User: What chemical problem does this site on a DUF1508 domain-containing protein from a Gammaproteobacteria bacterium pose for a nanobody?
Target: MAVFEMKKDDKGFRFVLKTDSGQVLANSEIYTNKSSAQNGIDSIKKNAVDPEQYEVAQRQDGKYFFSLKAKNHQPVAHSLQYRNEVAVNKGMALMQKVASEAEVIDRS
Starting nanobody: QVQLQESGGGLVQPGGSLRLSCAASGTISRLYIMGWYRQAPGKERELVASITGDDTTYYAESVEGRFTISRDNVKNTLYLQMNSLKPEDTAMYYCRDALRRSWGQGTQVTVSS

A model of the two together, with the target as the first chain:
């Protein structure tokens, strides 16, 4: 089970998707208003099950991360860095499993 | 680099069954999210089913209960078992993983009497 936790700071609204144990699966972009951040959450729920909407990349230091994009190619979520390919794939698999049913906790 | 090739399509009557295959030339599947997509003439390509590295599955509402996605890590093959086929399932079917940027030729499924 996972939740979207939304916060506001001096740069705007953002959220993280995290598990009950506190593992962060994905971070949002920064949004100027709450409604845009909420639309971002809805977009993640819709797109997280679609392999085509993920992009996996490897950094020069060898670590991996993934991004999730909407159909219009706008990024809606990005992961933390993973040590290897197995780990990033496990992270994406968990996101696909939990994102669509995750509830929103608004702490803004 | 993994190469994916679709096969198993054909002409079938309504209510019939087909099993699609997506053969890989290298290590596939358990490390990447994979999916089956379909595109009917004049329509946008749509996700039909996907499977994660830990075998979590997703199905489009229009096919849930009728289609089953699976994979065989020994044969490096992704499958789509299609049962109770309907005319609206007629389409070109494609497989893809999260790392591929291009589409293959696909395999045609035609459901008509």
């Amino acid at each position: 089970m996972a939740v979207f936790e939304m916060k506001k700071d001096d740069k705007g609204f953002r959220f993280v998707l995290k598990t009950d144990s506190g593992q962060v699966l994905a971070n949002s972009e920064i949004y100027t208003n709450k409604s845009s951040a909420q639309n971002g959450i809805d977009s993640i729920k819709k797109n997280a099950v679609d392999p085509e909407q993920y992009e996996v990349a490897q950094r020069q230091d060898g670590k991996y991360f993934f991004s999730l994009k909407a159909k219009n190619h706008q990024p809606v979520a990005h992961s933390l860095q993973y040590r290897n390919e197995v780990a990033v794939n496990k992270g994406m698999a968990l996101m696909q499993k939990v994102a669509s049913e995750a509830e929103v906790i608004d702490r803004s | 680099q993994v190469q994916l090739q679709e096969s198993g399509g054909g002409l079938v009557q309504p209510g019939g069954s087909l099993r699609l295959s997506c053969a890989a030339s290298g290590t596939i599947s358990r490390l990447y999210i994979m999916g089956w997509y379909r595109q009917a003439p004049g329509k946008e390509r749509e996700l039909v089913a996907s499977i994660t590295g830990d075998d979590t599955t997703y199905y489009a509402e229009s096919v849930e209960g009728r289609f089953t996605i699976s994979r065989d890590n020994v044969k490096n093959t992704l499958y789509l078992q299609m049962n109770s086929l309907k005319p609206e399932d007629t389409a070109m079917y494609y497989c893809r993983d999260a790392l591929r940027r291009s589409w293959g030729q696909g395999t045609q499924v035609t459901v008509s009497s």

Advisor: The site mixes nonpolar side chains with acids and amides, so a binder must cover greasy patches without stranding polar groups. The target's Pro51, Tyr54, Val56 and Met92 share the surface with Asp50, Glu52, Glu55 and Gln96. Numbering is sequential along each chain, not by an antibody scheme. All structures and effects on binding here are computed, not measured.

User: Should L31I bind worse than the starting design?

Advisor: No, it is predicted to bind about the same. The binder's Leu31 in CDR1 touches target Val86 and makes a backbone hydrogen bond to Asn89. Isoleucine keeps no steady contact, but binder Tyr32 and Arg30 take over those partners, which may compensate. The start remains the running best.

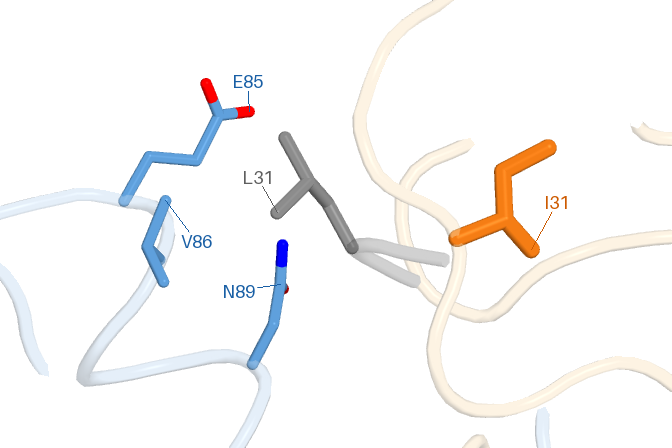
L31I near target Glu85, Val86 and Asn89, with the old side chain gray, the new one orange and target residues blue. In every panel, a dashed line is a polar contact in that particular model; the text goes by what most predictions agree on, which may be fewer bonds.

User: How would you describe the impact of T52I?

Advisor: Negative, in the prediction. The binder's Thr52 in CDR2 rests against target Ala93 and Gln96, whereas the mutant has no reliable pose. Replacing a hydroxyl with hydrocarbon may suit the glutamine's amide poorly.

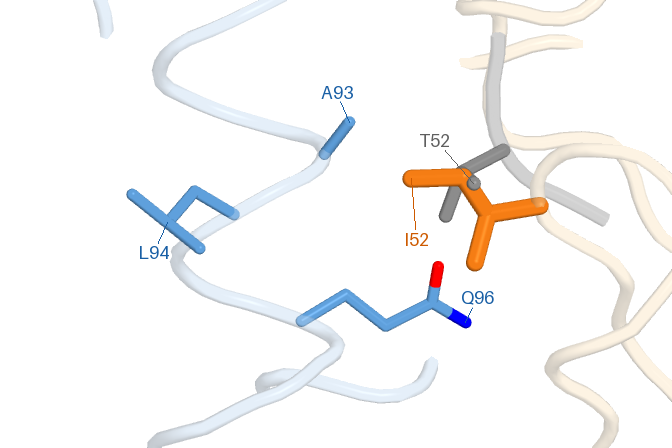
T52I near target Ala93, Leu94 and Gln96.

User: What would you expect from R101N?

Advisor: Expect much weaker binding. The binder's Arg101 in CDR3 forms a salt bridge with target Glu55. Asparagine is shorter and neutral, so it cannot replace that pairing, and no convincing complex emerges.

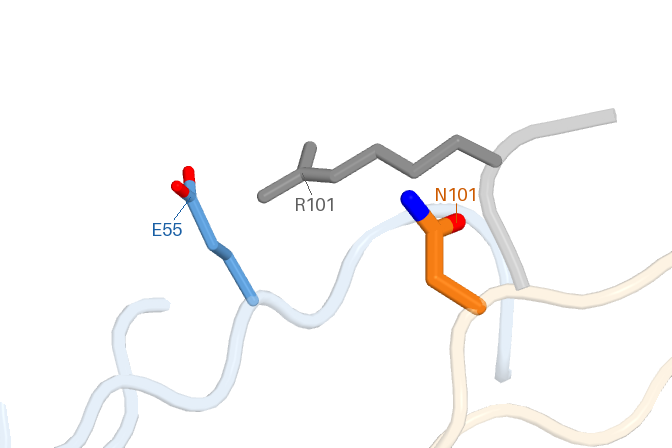
R101N laid onto the earlier design's pose, near target Glu55.

User: Should T52L bind worse than the running best?

Advisor: Yes, it is predicted to be far worse, with an uncertain pose. Like isoleucine, leucine brings a larger, wholly nonpolar group to threonine's place beside target Ala93 and Gln96.

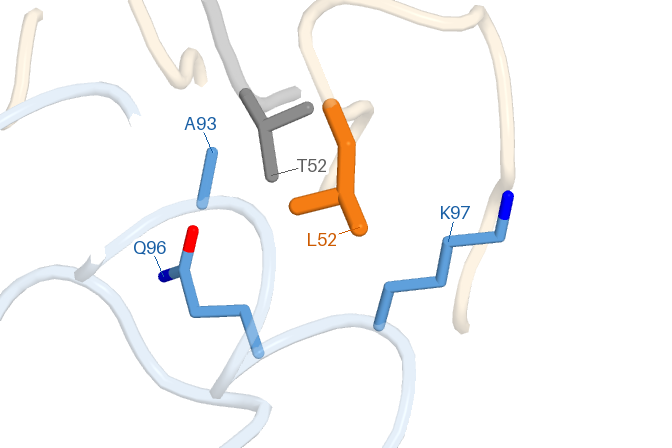
T52L near target Ala93, Gln96 and Lys97.

User: How does Y58L affect binding?

Advisor: The computed effect is strongly negative. The binder's Tyr58 in CDR2 lies against target Val49, and the mutant cannot be placed confidently. Leucine is also hydrophobic, so the ring's shape or reach may matter.

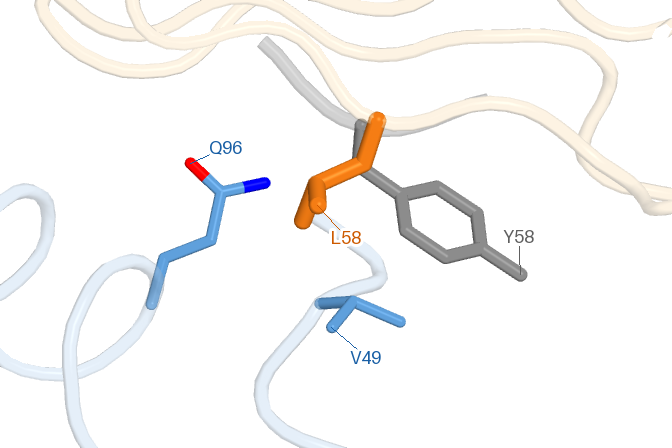
Y58L near target Val49 and Gln96.

User: What would you expect from I33L?

Advisor: Expect stronger binding, probably. The binder's Ile33 in CDR1 contacts target Pro51, Tyr54, Met92 and Gln96, and leucine keeps all but Met92. Binder Ala98 now reaches Pro51, and Arg101 hydrogen-bonds to Tyr54's backbone, although Tyr32 loses target Glu85. Moving the side chain's branch outward may let the loops settle better. This mutant becomes the running best.

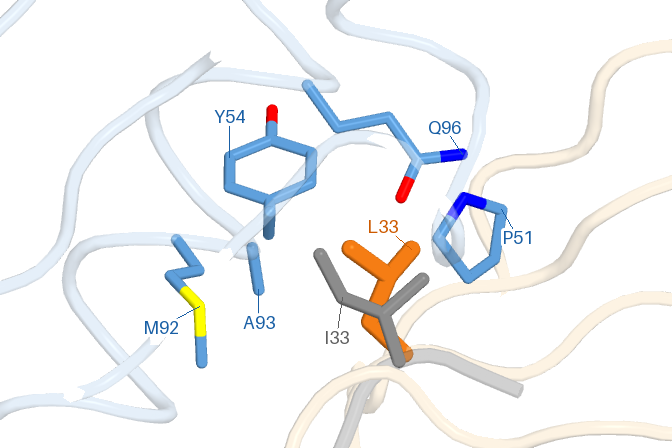
I33L among target Pro51, Tyr54, Met92, Ala93 and Gln96.

User: Should L33I with M34W bind worse than that?

Advisor: Yes, the prediction is worse. The restored isoleucine touches target Pro51, Met92 and Ala93, giving up Tyr54 and Gln96. The binder's neighbouring position 34 only grazes Pro51 with either side chain. Undoing the earlier gain could explain the decline, leaving tryptophan's effect unclear.

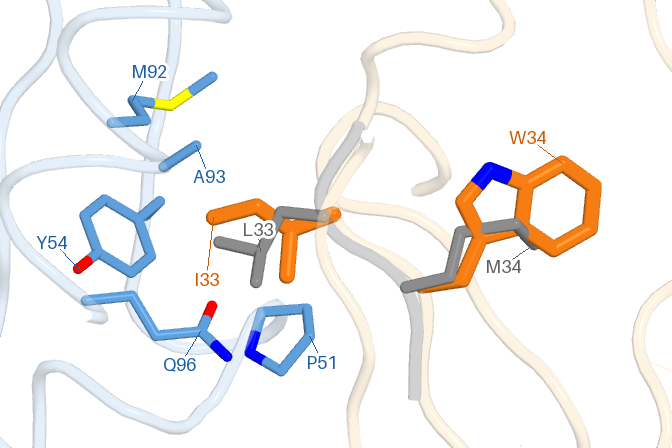
L33I and M34W, with target Pro51, Tyr54, Met92, Ala93 and Gln96.

User: How would you describe the impact of A98L?

Advisor: Strongly negative, as modelled. The binder's Ala98 in CDR3 sits against target Pro51 and Met92, and leucine yields no dependable pose. The space may fit little more than a methyl group.

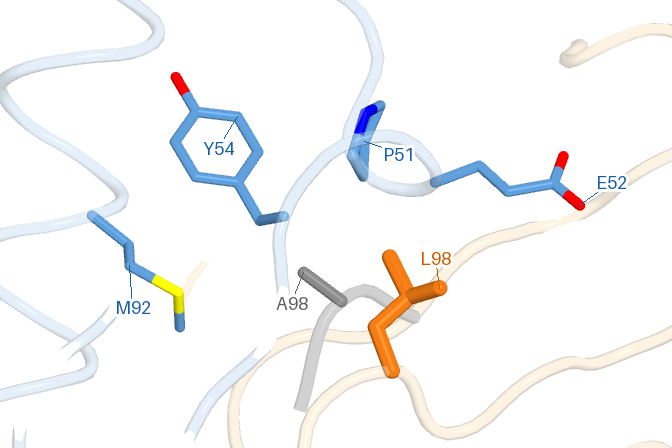
A98L near target Pro51, Glu52, Tyr54 and Met92.

User: What would you expect from T52L with L99F?

Advisor: Expect weaker binding, likely. Binder Leu52 keeps target Ala93 and Gln96 and adds Lys97, which binder Thr56 loses. In CDR3, phenylalanine keeps Leu99's contacts with target Val56 and Glu85 but trades Asn89 for Val88. T52L fares badly alone, so it is the likelier cause.

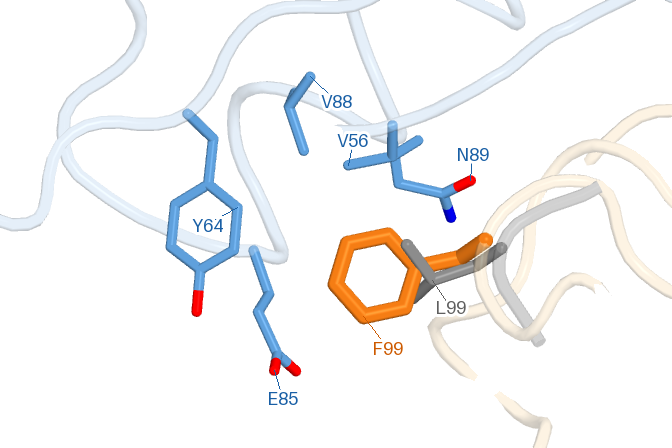
L99F near target Val56, Tyr64, Glu85, Val88 and Asn89.

User: Should G53S bind worse than the running best?

Advisor: No, about the same is predicted. Neither glycine nor serine at this CDR2 position steadily touches the target, which may explain the tolerance. The edit is not carried forward.

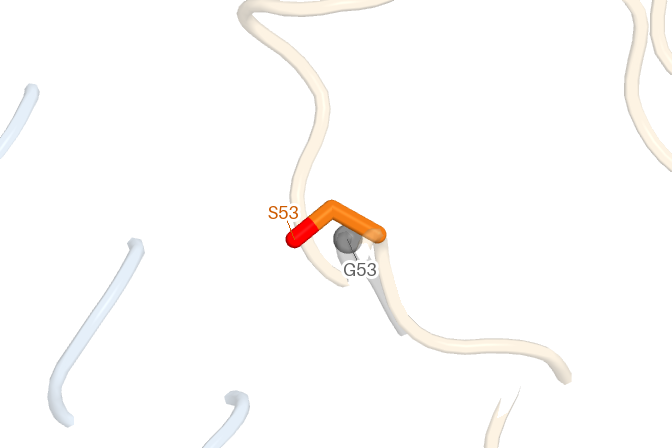
G53S, with no target residue close enough to be drawn.

User: How does L33S affect binding?

Advisor: The predicted effect is negative. Serine hydrogen-bonds to target Gln96 but gives up leucine's packing against Pro51, Tyr54 and Gln96. The bond apparently cannot repay the lost nonpolar contact.

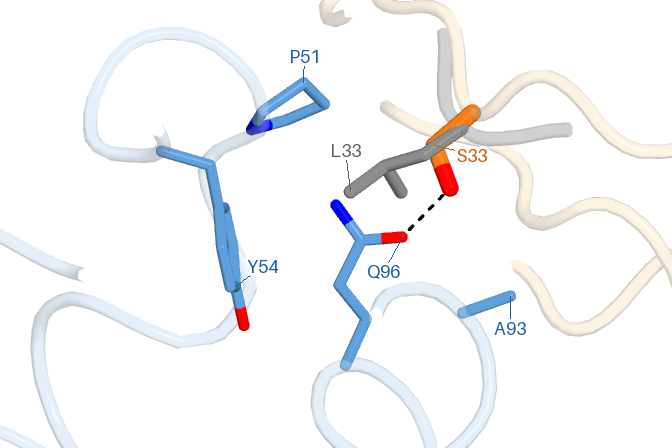
L33S near target Pro51, Tyr54, Ala93 and Gln96.

User: What would you expect from Y32F with Y58N?

Advisor: Expect weaker binding, probably. The binder's Tyr32 in CDR1 touches target Val86 and Asn89, while phenylalanine keeps only Asn89. Binder Asn58 still meets target Val49, but offers less surface than a ring. Either edit could be responsible.

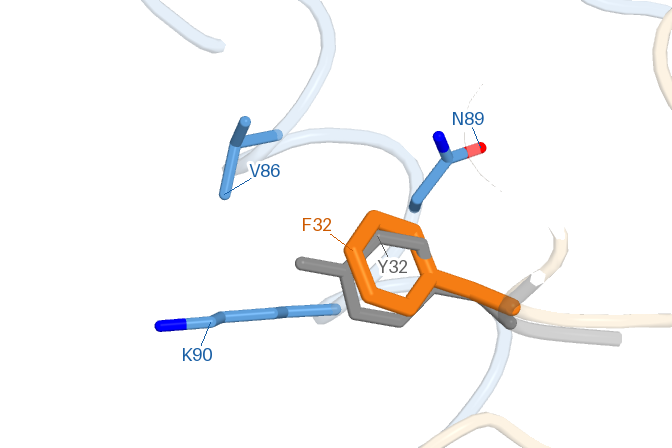
Y32F near target Val86, Asn89 and Lys90.

User: Should Y58K bind worse than the running best?

Advisor: Yes, far worse by prediction, and its placement is unreliable. A flexible, charged lysine seems a poor substitute for the flat ring against target Val49.

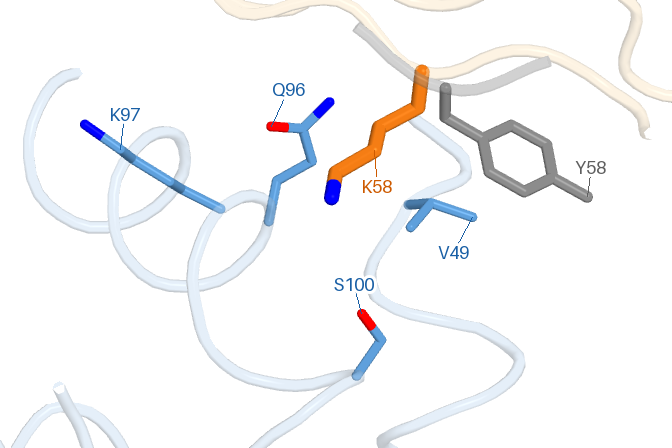
Y58K near target Val49, Gln96, Lys97 and Ser100.

User: How would you describe the impact of R30S with L99F?

Advisor: Positive, in the prediction. Binder Phe99 keeps leucine's target partners Val56, Glu85 and Asn89 and adds Tyr64, Val88 and Met92, though binder Arg96 loses its salt bridge to target Glu52. Position 30 in CDR1 has no steady contact before or after. The ring plausibly helps by filling a largely nonpolar hollow, but neither edit is tried alone. Both enter the running best.

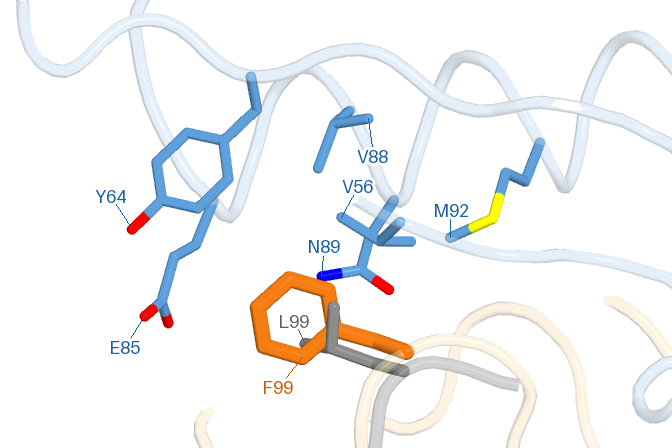
L99F among target Val56, Tyr64, Glu85, Val88, Asn89 and Met92.

User: What would you expect from T52N?

Advisor: Expect stronger binding, probably. Asparagine keeps threonine's packing against target Ala93 and Gln96, and adds hydrogen bonds to Ala93's backbone and to Gln96. The backbone of binder Thr56 also bonds to Gln96. An amide can both donate and accept hydrogen bonds, which may explain why it suits this spot better than isoleucine or leucine. This mutant becomes the running best.

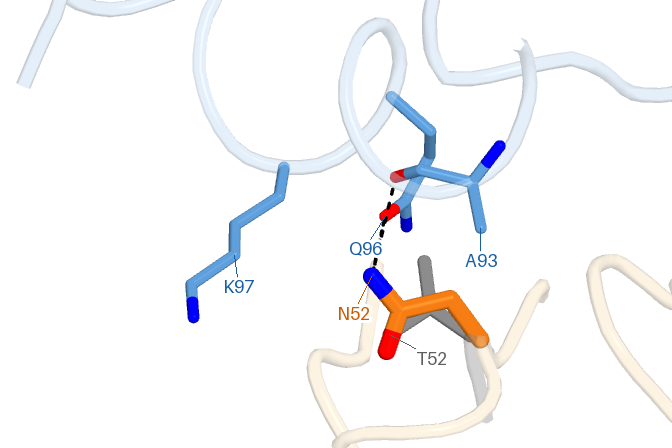
T52N near target Ala93, Gln96 and Lys97.

User: Should G35R with R101N bind worse than that?

Advisor: Yes, it is predicted to be far worse, with no trustworthy pose. The binder's Gly35 in CDR1 just brushes target Pro51, so arginine may crowd it. Asn101 again cannot form the salt bridge to target Glu55. R101N is very damaging alone, so G35R's share is unknown.

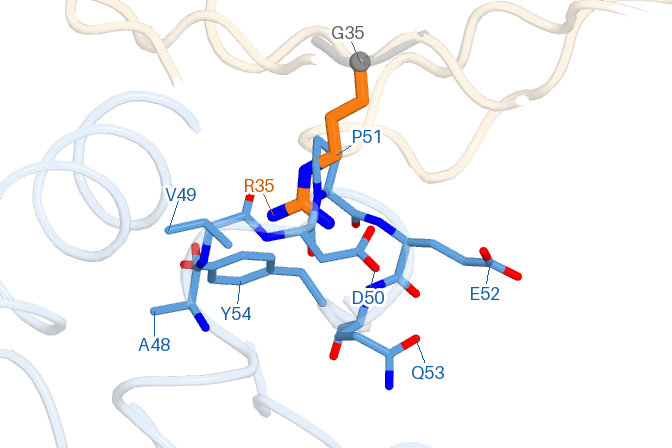
G35R laid onto the earlier design's pose, near target Val49, Asp50, Pro51, Glu52 and Tyr54.

User: Which design is best overall?

Advisor: The one carrying R30S, I33L, T52N and L99F. It is predicted to bind far better than the start, with a confidently modelled interface.
Final nanobody: QVQLQESGGGLVQPGGSLRLSCAASGTISSLYLMGWYRQAPGKERELVASINGDDTTYYAESVEGRFTISRDNVKNTLYLQMNSLKPEDTAMYYCRDAFRRSWGQGTQVTVSS

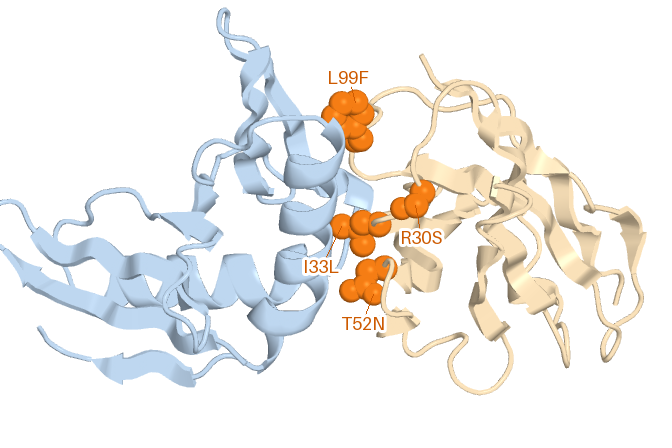
The final complex, with the target pale blue, the binder pale orange and side chains that differ from the start as orange spheres.

User: What does this target want from a binder?

Advisor: The predictions favor a closely fitted nonpolar centre. That means leucine at binder position 33 against target Pro51, Tyr54 and Met92, a small alanine at 98, and probably phenylalanine at 99 reaching toward target Val56, Tyr64 and Val88.

Around that centre they favor an amide at binder position 52 for target Ala93 and Gln96, tyrosine at 58 over target Val49, and arginine at 101 opposite target Glu55. The binder's framework residues Tyr37, Arg45 and Trp103 also engage target Glu52, though no edit tests them.

They disfavor larger aliphatic side chains at binder positions 52 and 98, serine or a return to isoleucine at 33, and losing either the ring at 58 or the long, positive side chain at 101.